# Substitutions in a minibinder directed at a flavodoxin/nitric oxide protein

The target was a flavodoxin/nitric oxide protein from Bacillota, or possibly one domain of it.

Target sequence: MKIGIIVYSYTGNTLSVAERLKTTLEEAGDVVVLESIKAKNENPNTTKIELNVIPDARQYDQIILATPVRGFSVSPIMKTYLENWPNLDAKPIACFVTHAFPFPWLGGNSTLKMMKKLVEDKHAHVVSTGVVNWGSKKRESDIQKILTDFSDRKIWS

Starting binder sequence: QRELREEDYASSPEGRQFYNILVELKSQGMDEEARKLREELRKRPKGSQEEFYKELAKARRGQ

A model of the two together, with the target as the first chain:
């Protein structure tokens, strides 16, 4: 089973969770590749996104997407990446977001909803989602829930 | 549940930014989220509202 963790991370918070998830999955015996999406210009004022590093999702049996919340929505960089996905033929996807605000309902949940739509428009299937409220005392418990849920083989069947 | 008024939040630059967050949420059709955010402010101990504004302003800058 080849698992791709495809991450966009601005400050490193999202990447750090993805790295812990990679370790957890590898300790469970999975082959895991962690790839970062990179844009040439990450200025939030730009309306045109040009990607520099574009992970090929087709090579993976299972995909985990990870991104910070930007505003109350999906990062334009992650959105551009997902809009350019090919048809993924019912490939199973799990998604998590990192969210600076302490409340998942203040943009975290809506971002996951938007990511689910973008993924399903490409004929993939979202099997699990999670929010890490980075600014909250619950940060570590949010992370642990993602590690547990996304390594549960039952969600991927 | 009360009407959204800028003057209720204008005690500081961070308070004005909190008002702007509420306006932005409502403009995106996120009225329930705006209501919940006002409720979170109302739950705060007396005298800690400026701290809450500062926490949210800092969080927004880091996104």

All structures and effects on binding described here were computed, not measured.

## E24Y

In the starting design, which served as the first reference, Glu24 of binder helix 1 lay against target Phe72. Replacing it with tyrosine was predicted to destabilize the complex. Tyr24 still met Phe72 but reached no further partner. An aromatic pair might have seemed attractive, and the contacts did not explain the loss.

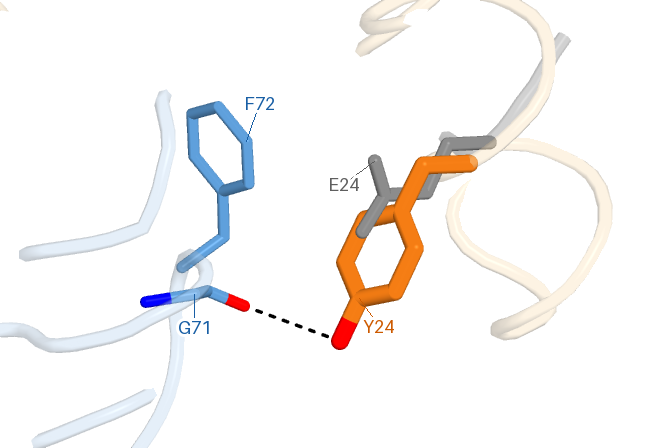
E24Y beside target Gly71 and Phe72, with the old side chain in gray, the new one in orange and target residues in blue. Dashes in these pictures mark polar contacts in a single prediction; a bond that most other predictions lack is treated as absent in the text.

## L37H+E40H

Both substitutions fell in binder helix 2, where Leu37 contacted target Phe103, Trp105 and Leu106, and Glu40 contacted Phe103 and Trp105. Predicted affinity was much lower, and the variant could not be placed reliably on the target. Two polar imidazole rings may have suited this hydrophobic loop less well than leucine and the methylene groups of glutamate, although their effects could not be separated.

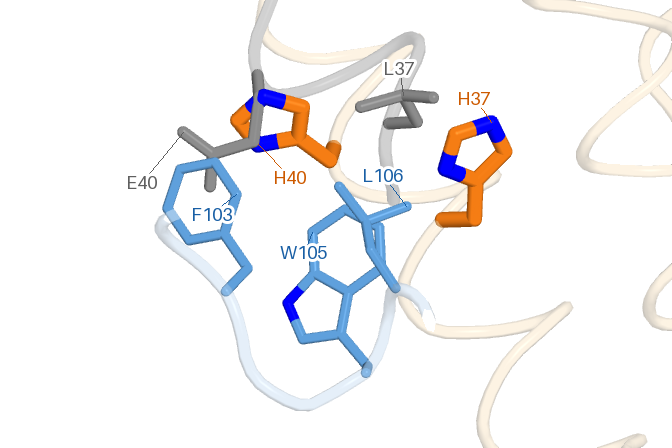
L37H+E40H with target Phe103, Trp105 and Leu106.

## L25V+E33K

Binder Leu25, in helix 1, bridged target Phe72 and Leu106, while Glu33 in helix 2 rested on target Trp105. Exchanging them for valine and lysine gave a predicted loss and left the binding mode uncertain. The shorter valine may have failed to span the two target side chains, or the charge reversal may have disturbed helix 2.

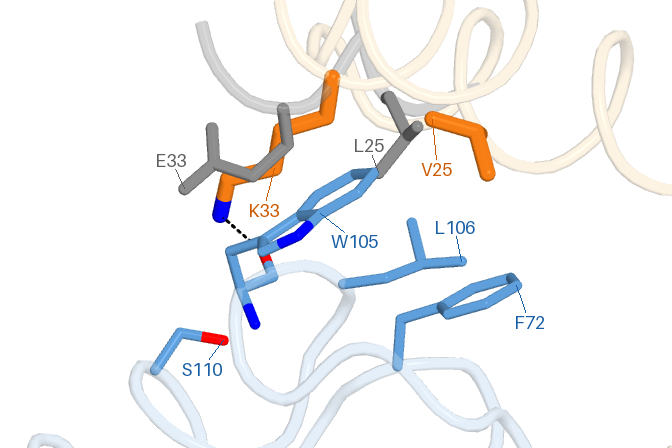
L25V+E33K with target Phe72, Trp105, Leu106 and Ser110.

## L25F+A59E

This variant put phenylalanine in place of binder Leu25, between target Phe72 and Leu106, and glutamate in place of helix 3 Ala59, which faced target Phe101. The modelled interface deteriorated sharply, with no dependable binding geometry. Plausibly the ring was too bulky for the leucine site, or the carboxylate was poorly accommodated against a nonpolar surface.

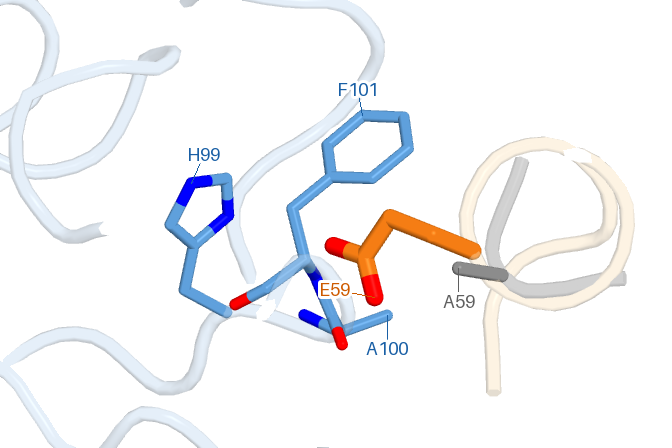
A59E near target His99, Ala100 and Phe101, with the variant superimposed on the reference pose.

## K36R+G62K

Lys36 in binder helix 2 lay on target Trp105, and Gly62 at the end of helix 3 only grazed target Thr11. Arginine and lysine at these respective positions were predicted to stabilize the complex, and the variant became the reference.

Arg36 kept the Trp105 contact, while Lys62 brushed target Ala100. A flat guanidinium group can stack on an indole ring, and lysine favors a helix more than glycine does. Either effect could have contributed, as neither substitution was tested alone.

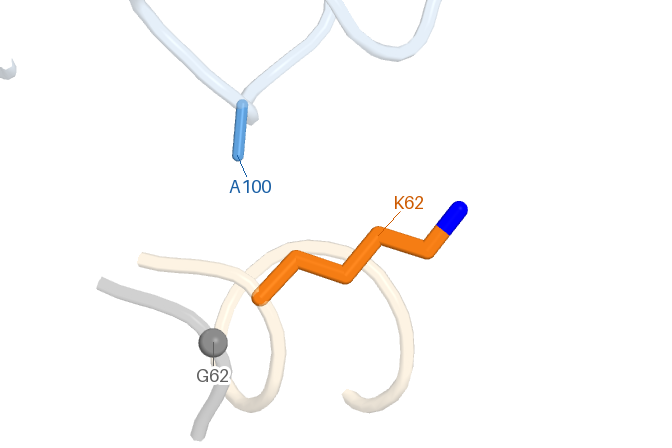
G62K beside target Ala100.

## L25W+A59I

Binder Leu25, contacting target Phe72 and Leu106, was changed to tryptophan, and Ala59, now against target Ala100 and Phe101, to isoleucine. A large predicted loss followed, and the binder's position became unreliable. Both new residues were hydrophobic but larger, which suggested that fit mattered more than added nonpolar surface at one or both sites.

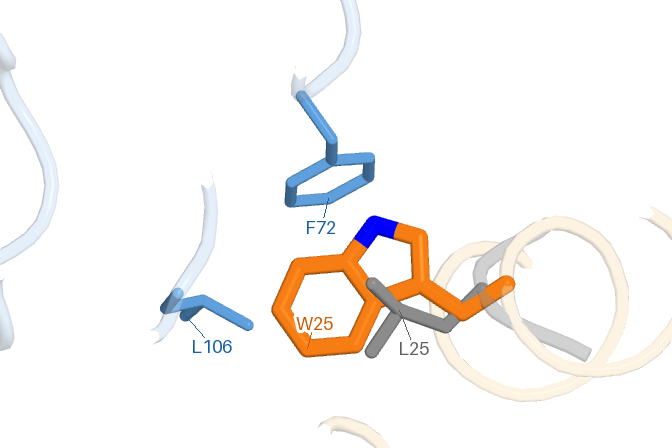
L25W near target Phe72 and Leu106, with the variant superimposed on the reference pose.

## E40A+F52Y

Binder Glu40 touched target Phe103 and Trp105, and Phe52 in helix 3 also met Phe103. With alanine at 40 and tyrosine at 52, predicted affinity was far lower and no trustworthy arrangement emerged. Alanine may have removed useful cover from the target rings, while the tyrosine hydroxyl may have been difficult to bury.

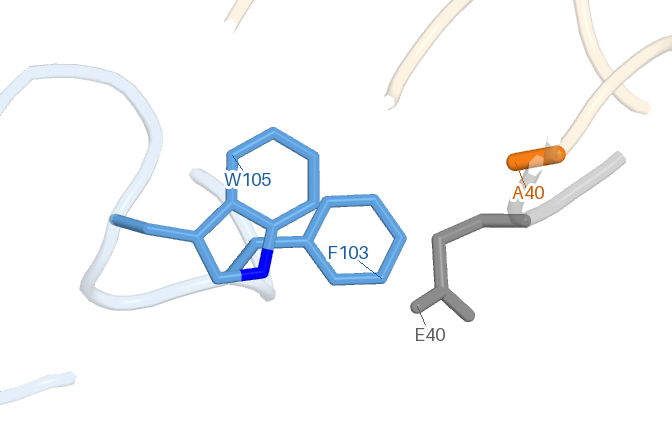
E40A with target Phe103 and Trp105.

## F52I+L56F

These substitutions moved an aromatic ring one turn along binder helix 3, from Phe52, which contacted target Phe103, to the site of Leu56, which contacted target Phe101 and Pro102. The modelled interface deteriorated.

Ile52 made no persistent contact with the target, whereas Phe56 kept both of the leucine's partners and added Phe103 and Leu106. The wider reach at 56 may not have compensated for the missing ring at 52, or may itself have caused crowding.

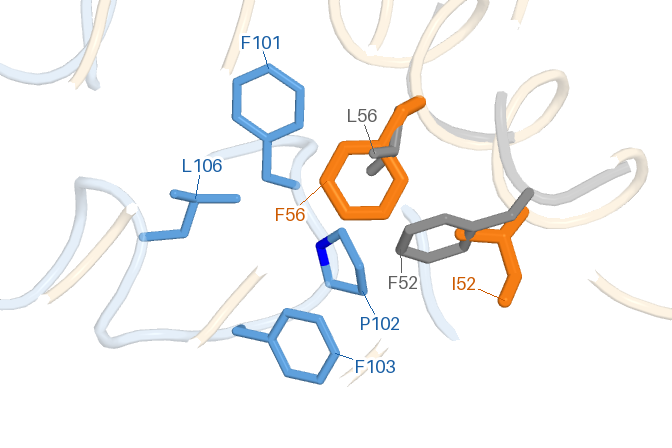
F52I+L56F with target Phe101, Pro102, Phe103 and Leu106.

## E33K+R60I

Lysine replaced binder Glu33, beside target Trp105, and isoleucine replaced helix 3 Arg60, which lay on target Phe101. The pair was predicted to destabilize the complex severely, and the docking geometry was unresolved. Both variants containing E33K had now fared poorly, casting suspicion on the charge reversal without isolating it. A short, branched isoleucine may also have covered Phe101 less well than arginine.

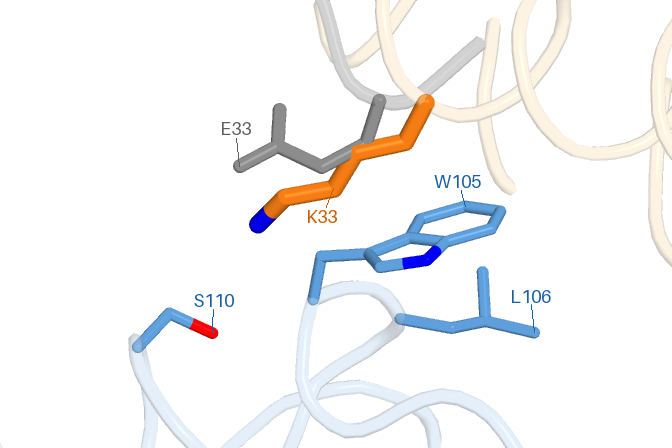
E33K with target Trp105, Leu106 and Ser110.

## L56M

Binder Leu56, against target Phe101 and Pro102, was changed to methionine alone. Predicted affinity was higher, and this variant became the reference, retaining K36R+G62K.

Met56 had the same partners as the leucine, but the binder's terminal Gln63 rearranged. It gave up its backbone hydrogen bond to target Arg70, settled against target Gly71 and bonded to that residue's backbone through both its main chain and its side chain. The flexible, unbranched methionine may have let helix 3 seat more comfortably on the loop.

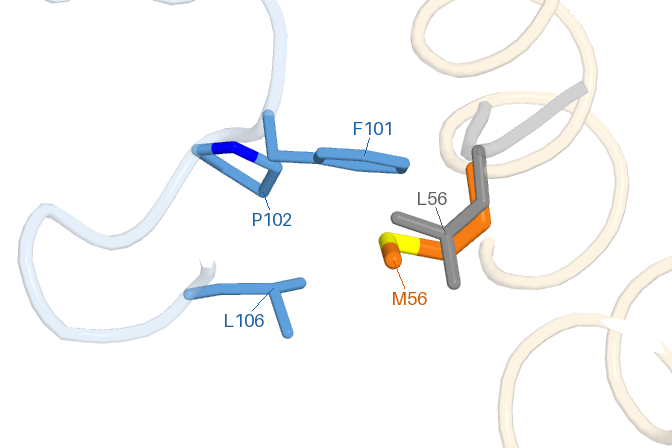
L56M with target Phe101, Pro102 and Leu106.

## Q28K

Gln28, at the end of binder helix 1, made only glancing contact with target Phe72. Lysine here left predicted affinity essentially unchanged, and the reference was kept. Lys28 formed a hydrogen bond to the backbone of target Gly71, but binder Gln63 lost its side-chain bond and its packing there. One interaction appeared to have been traded for another.

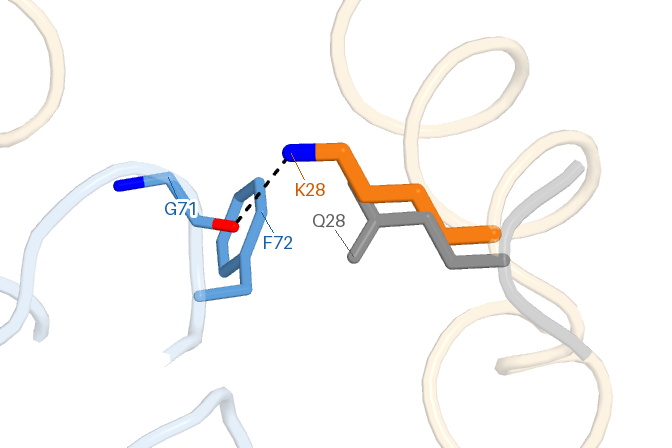
Q28K with target Gly71 and Phe72.

## Q28K+G47E

The same substitution of binder Gln28, at the edge of target Phe72, was combined with glutamate at Gly47, a binder loop residue with no lasting target contact. There was no clear predicted gain or loss, and neither substitution was retained.

Lys28 again bonded to the target Gly71 backbone, and this time binder Gln63 lost both its hydrogen bonds to Gly71 as well as the packing. Glu47 did not engage the target.

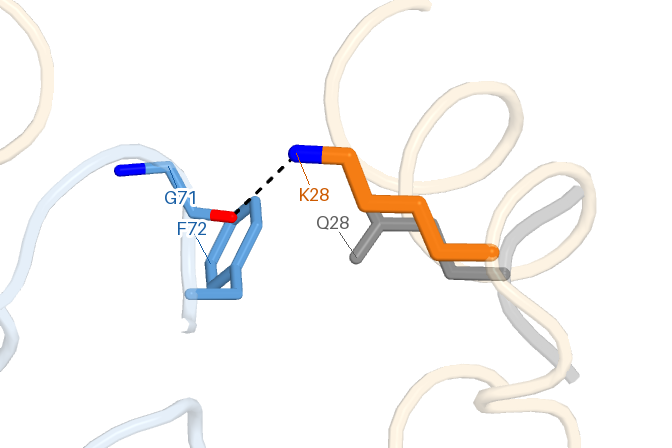
Q28K, from the Q28K+G47E variant, with target Gly71 and Phe72.

## Q17A+Q28K

Here the replacement of binder Gln28, which skimmed target Phe72, was paired with alanine at Gln17, a helix 1 position off the interface. The modelled interface improved, and both substitutions were carried into the new reference.

Ala17 stayed clear of the target, and Lys28 only skimmed Phe72, without the Gly71 bond. The gains lay elsewhere on the binder: Met56 reached target Phe103, Arg60 reached Phe72, and Gln63 recovered its backbone bond to Arg70. Because Q28K alone had been neutral, the comparison pointed to Q17A, at least alongside Lys28. Alanine's preference for helices may have adjusted the binder fold, but no direct contact accounted for the effect.

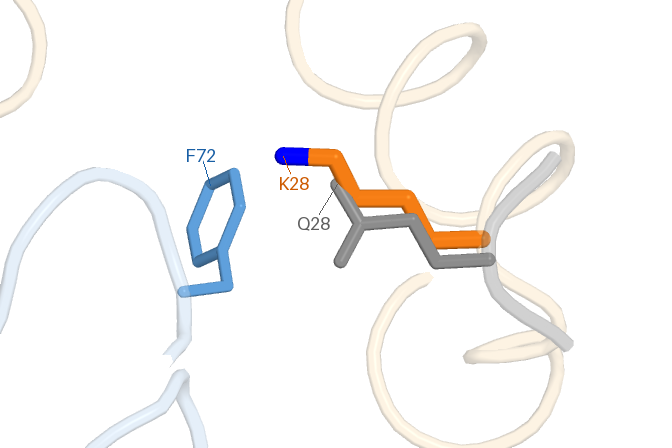
Q28K, from the Q17A+Q28K variant, beside target Phe72.

## L37D+A59F

Aspartate replaced binder Leu37, then touching target Trp105 and Leu106, and phenylalanine replaced Ala59, against target Ala100 and Phe101. The result was a large predicted loss.

Both new residues kept the old partners, and Phe59 added target Phe72, but the binder shifted. Its Leu25 and Met30 left Phe72, Leu25 also left Leu106, and Phe18 and Ile21 moved onto the target instead. The large ring may have pushed the binder out of register, and a charge against Trp105 and Leu106 was probably also costly.

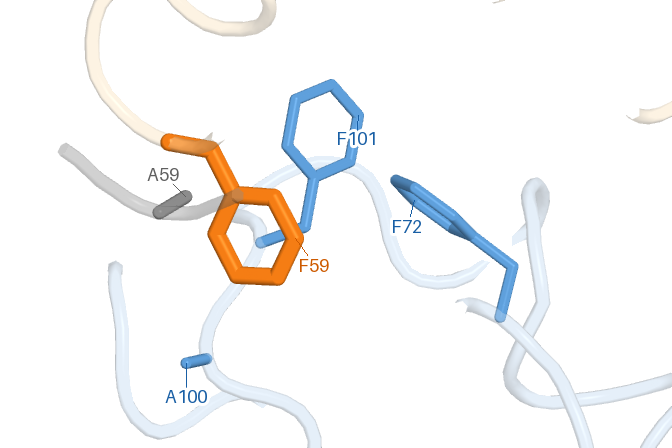
A59F with target Phe72, Ala100 and Phe101.

## E55L+R60Y

In binder helix 3, Glu55, which had no regular target partner, became leucine, and Arg60, spanning target Phe72 and Phe101, became tyrosine. Predicted affinity was about the same, so the reference stood.

Leu55 lightly touched target Pro102 and Gly135, while Tyr60 kept only Phe101. Binder Lys28 bonded to the target Gly71 backbone, and Gln63 exchanged its Gly71 bonds and Val69 contact for contact with Phe72. These changes may have offset one another. In this context, tyrosine seemed an adequate partner for Phe101.

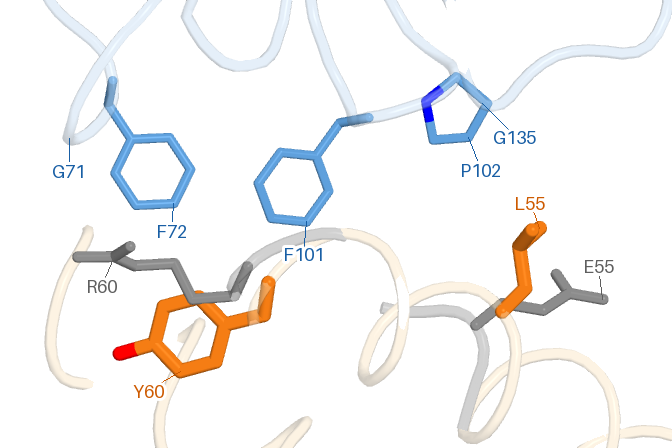
E55L+R60Y with target Gly71, Phe72, Phe101, Pro102 and Gly135.

## E6K+K46N

Glu6 and Lys46, both in binder loops and neither in sustained contact with the target, were changed to lysine and asparagine. The modelled interface was neither better nor worse, and the reference was unchanged. The new residues also stayed away from the target, consistent with the neutral result, although binder Leu37 regained contact with target Phe103.

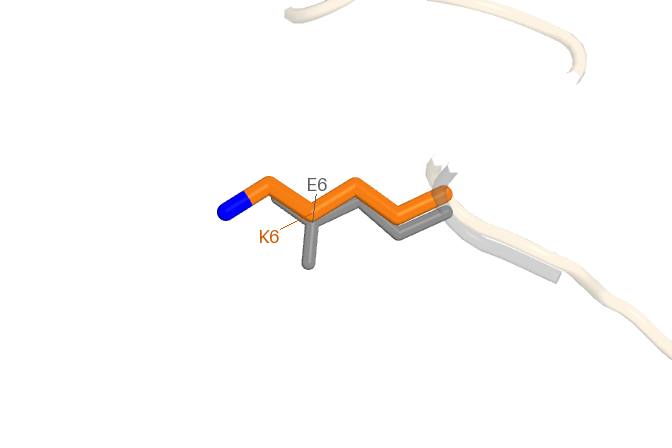
E6K, with no target residue near enough to be drawn.

## Final design and features favored by the predictions

The best design carried Q17A+Q28K+K36R+L56M+G62K. Its predicted affinity was much higher than that of the starting design, and its interface was modelled with confidence.

Final binder sequence: QRELREEDYASSPEGRAFYNILVELKSKGMDEEARRLREELRKRPKGSQEEFYKEMAKARRKQ

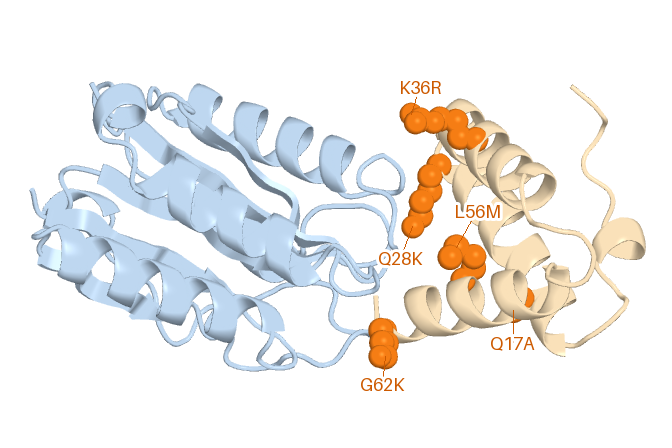
The final complex, with the target in pale blue, the binder in pale orange and the side chains that differ from the start as orange spheres.

The predictions favored a binder that closely covered the target's hydrophobic loop residues Phe72, Phe101, Pro102, Phe103, Trp105 and Leu106. Binder Glu24, Leu25 and Met30 met Phe72, and Leu25 and Leu37 supplied medium-sized aliphatic contacts to Leu106. Trp105 was covered by Leu37 and the long, charged side chains of Glu33, Arg36 and Glu40.

On binder helix 3, the preferred arrangement was phenylalanine at 52 against target Phe103, flexible methionine at 56 across Phe101 to Phe103, and small alanine at 59 against Ala100 and Phe101. Position 60 accepted arginine or, alongside Leu55, tyrosine against Phe101. Binder Gln63 provided the polar anchor, with hydrogen bonds to target Arg70, Gly71 and Ala100. Away from the interface, alanine at 17 was favored together with Lys28.

The predictions disfavored tyrosine at binder position 24 and variants with smaller or aromatic residues at 25, lysine at 33, polar residues at 37, histidine or alanine at 40, tyrosine or isoleucine at 52, phenylalanine at 56, larger residues at 59, or isoleucine at 60. Apart from E24Y, these were tested only in pairs, so their individual costs remained uncertain. Overall, the models favored preserving the fit of the hydrophobic contacts over adding bulk, and a new contact or hydrogen bond did not by itself ensure a predicted gain.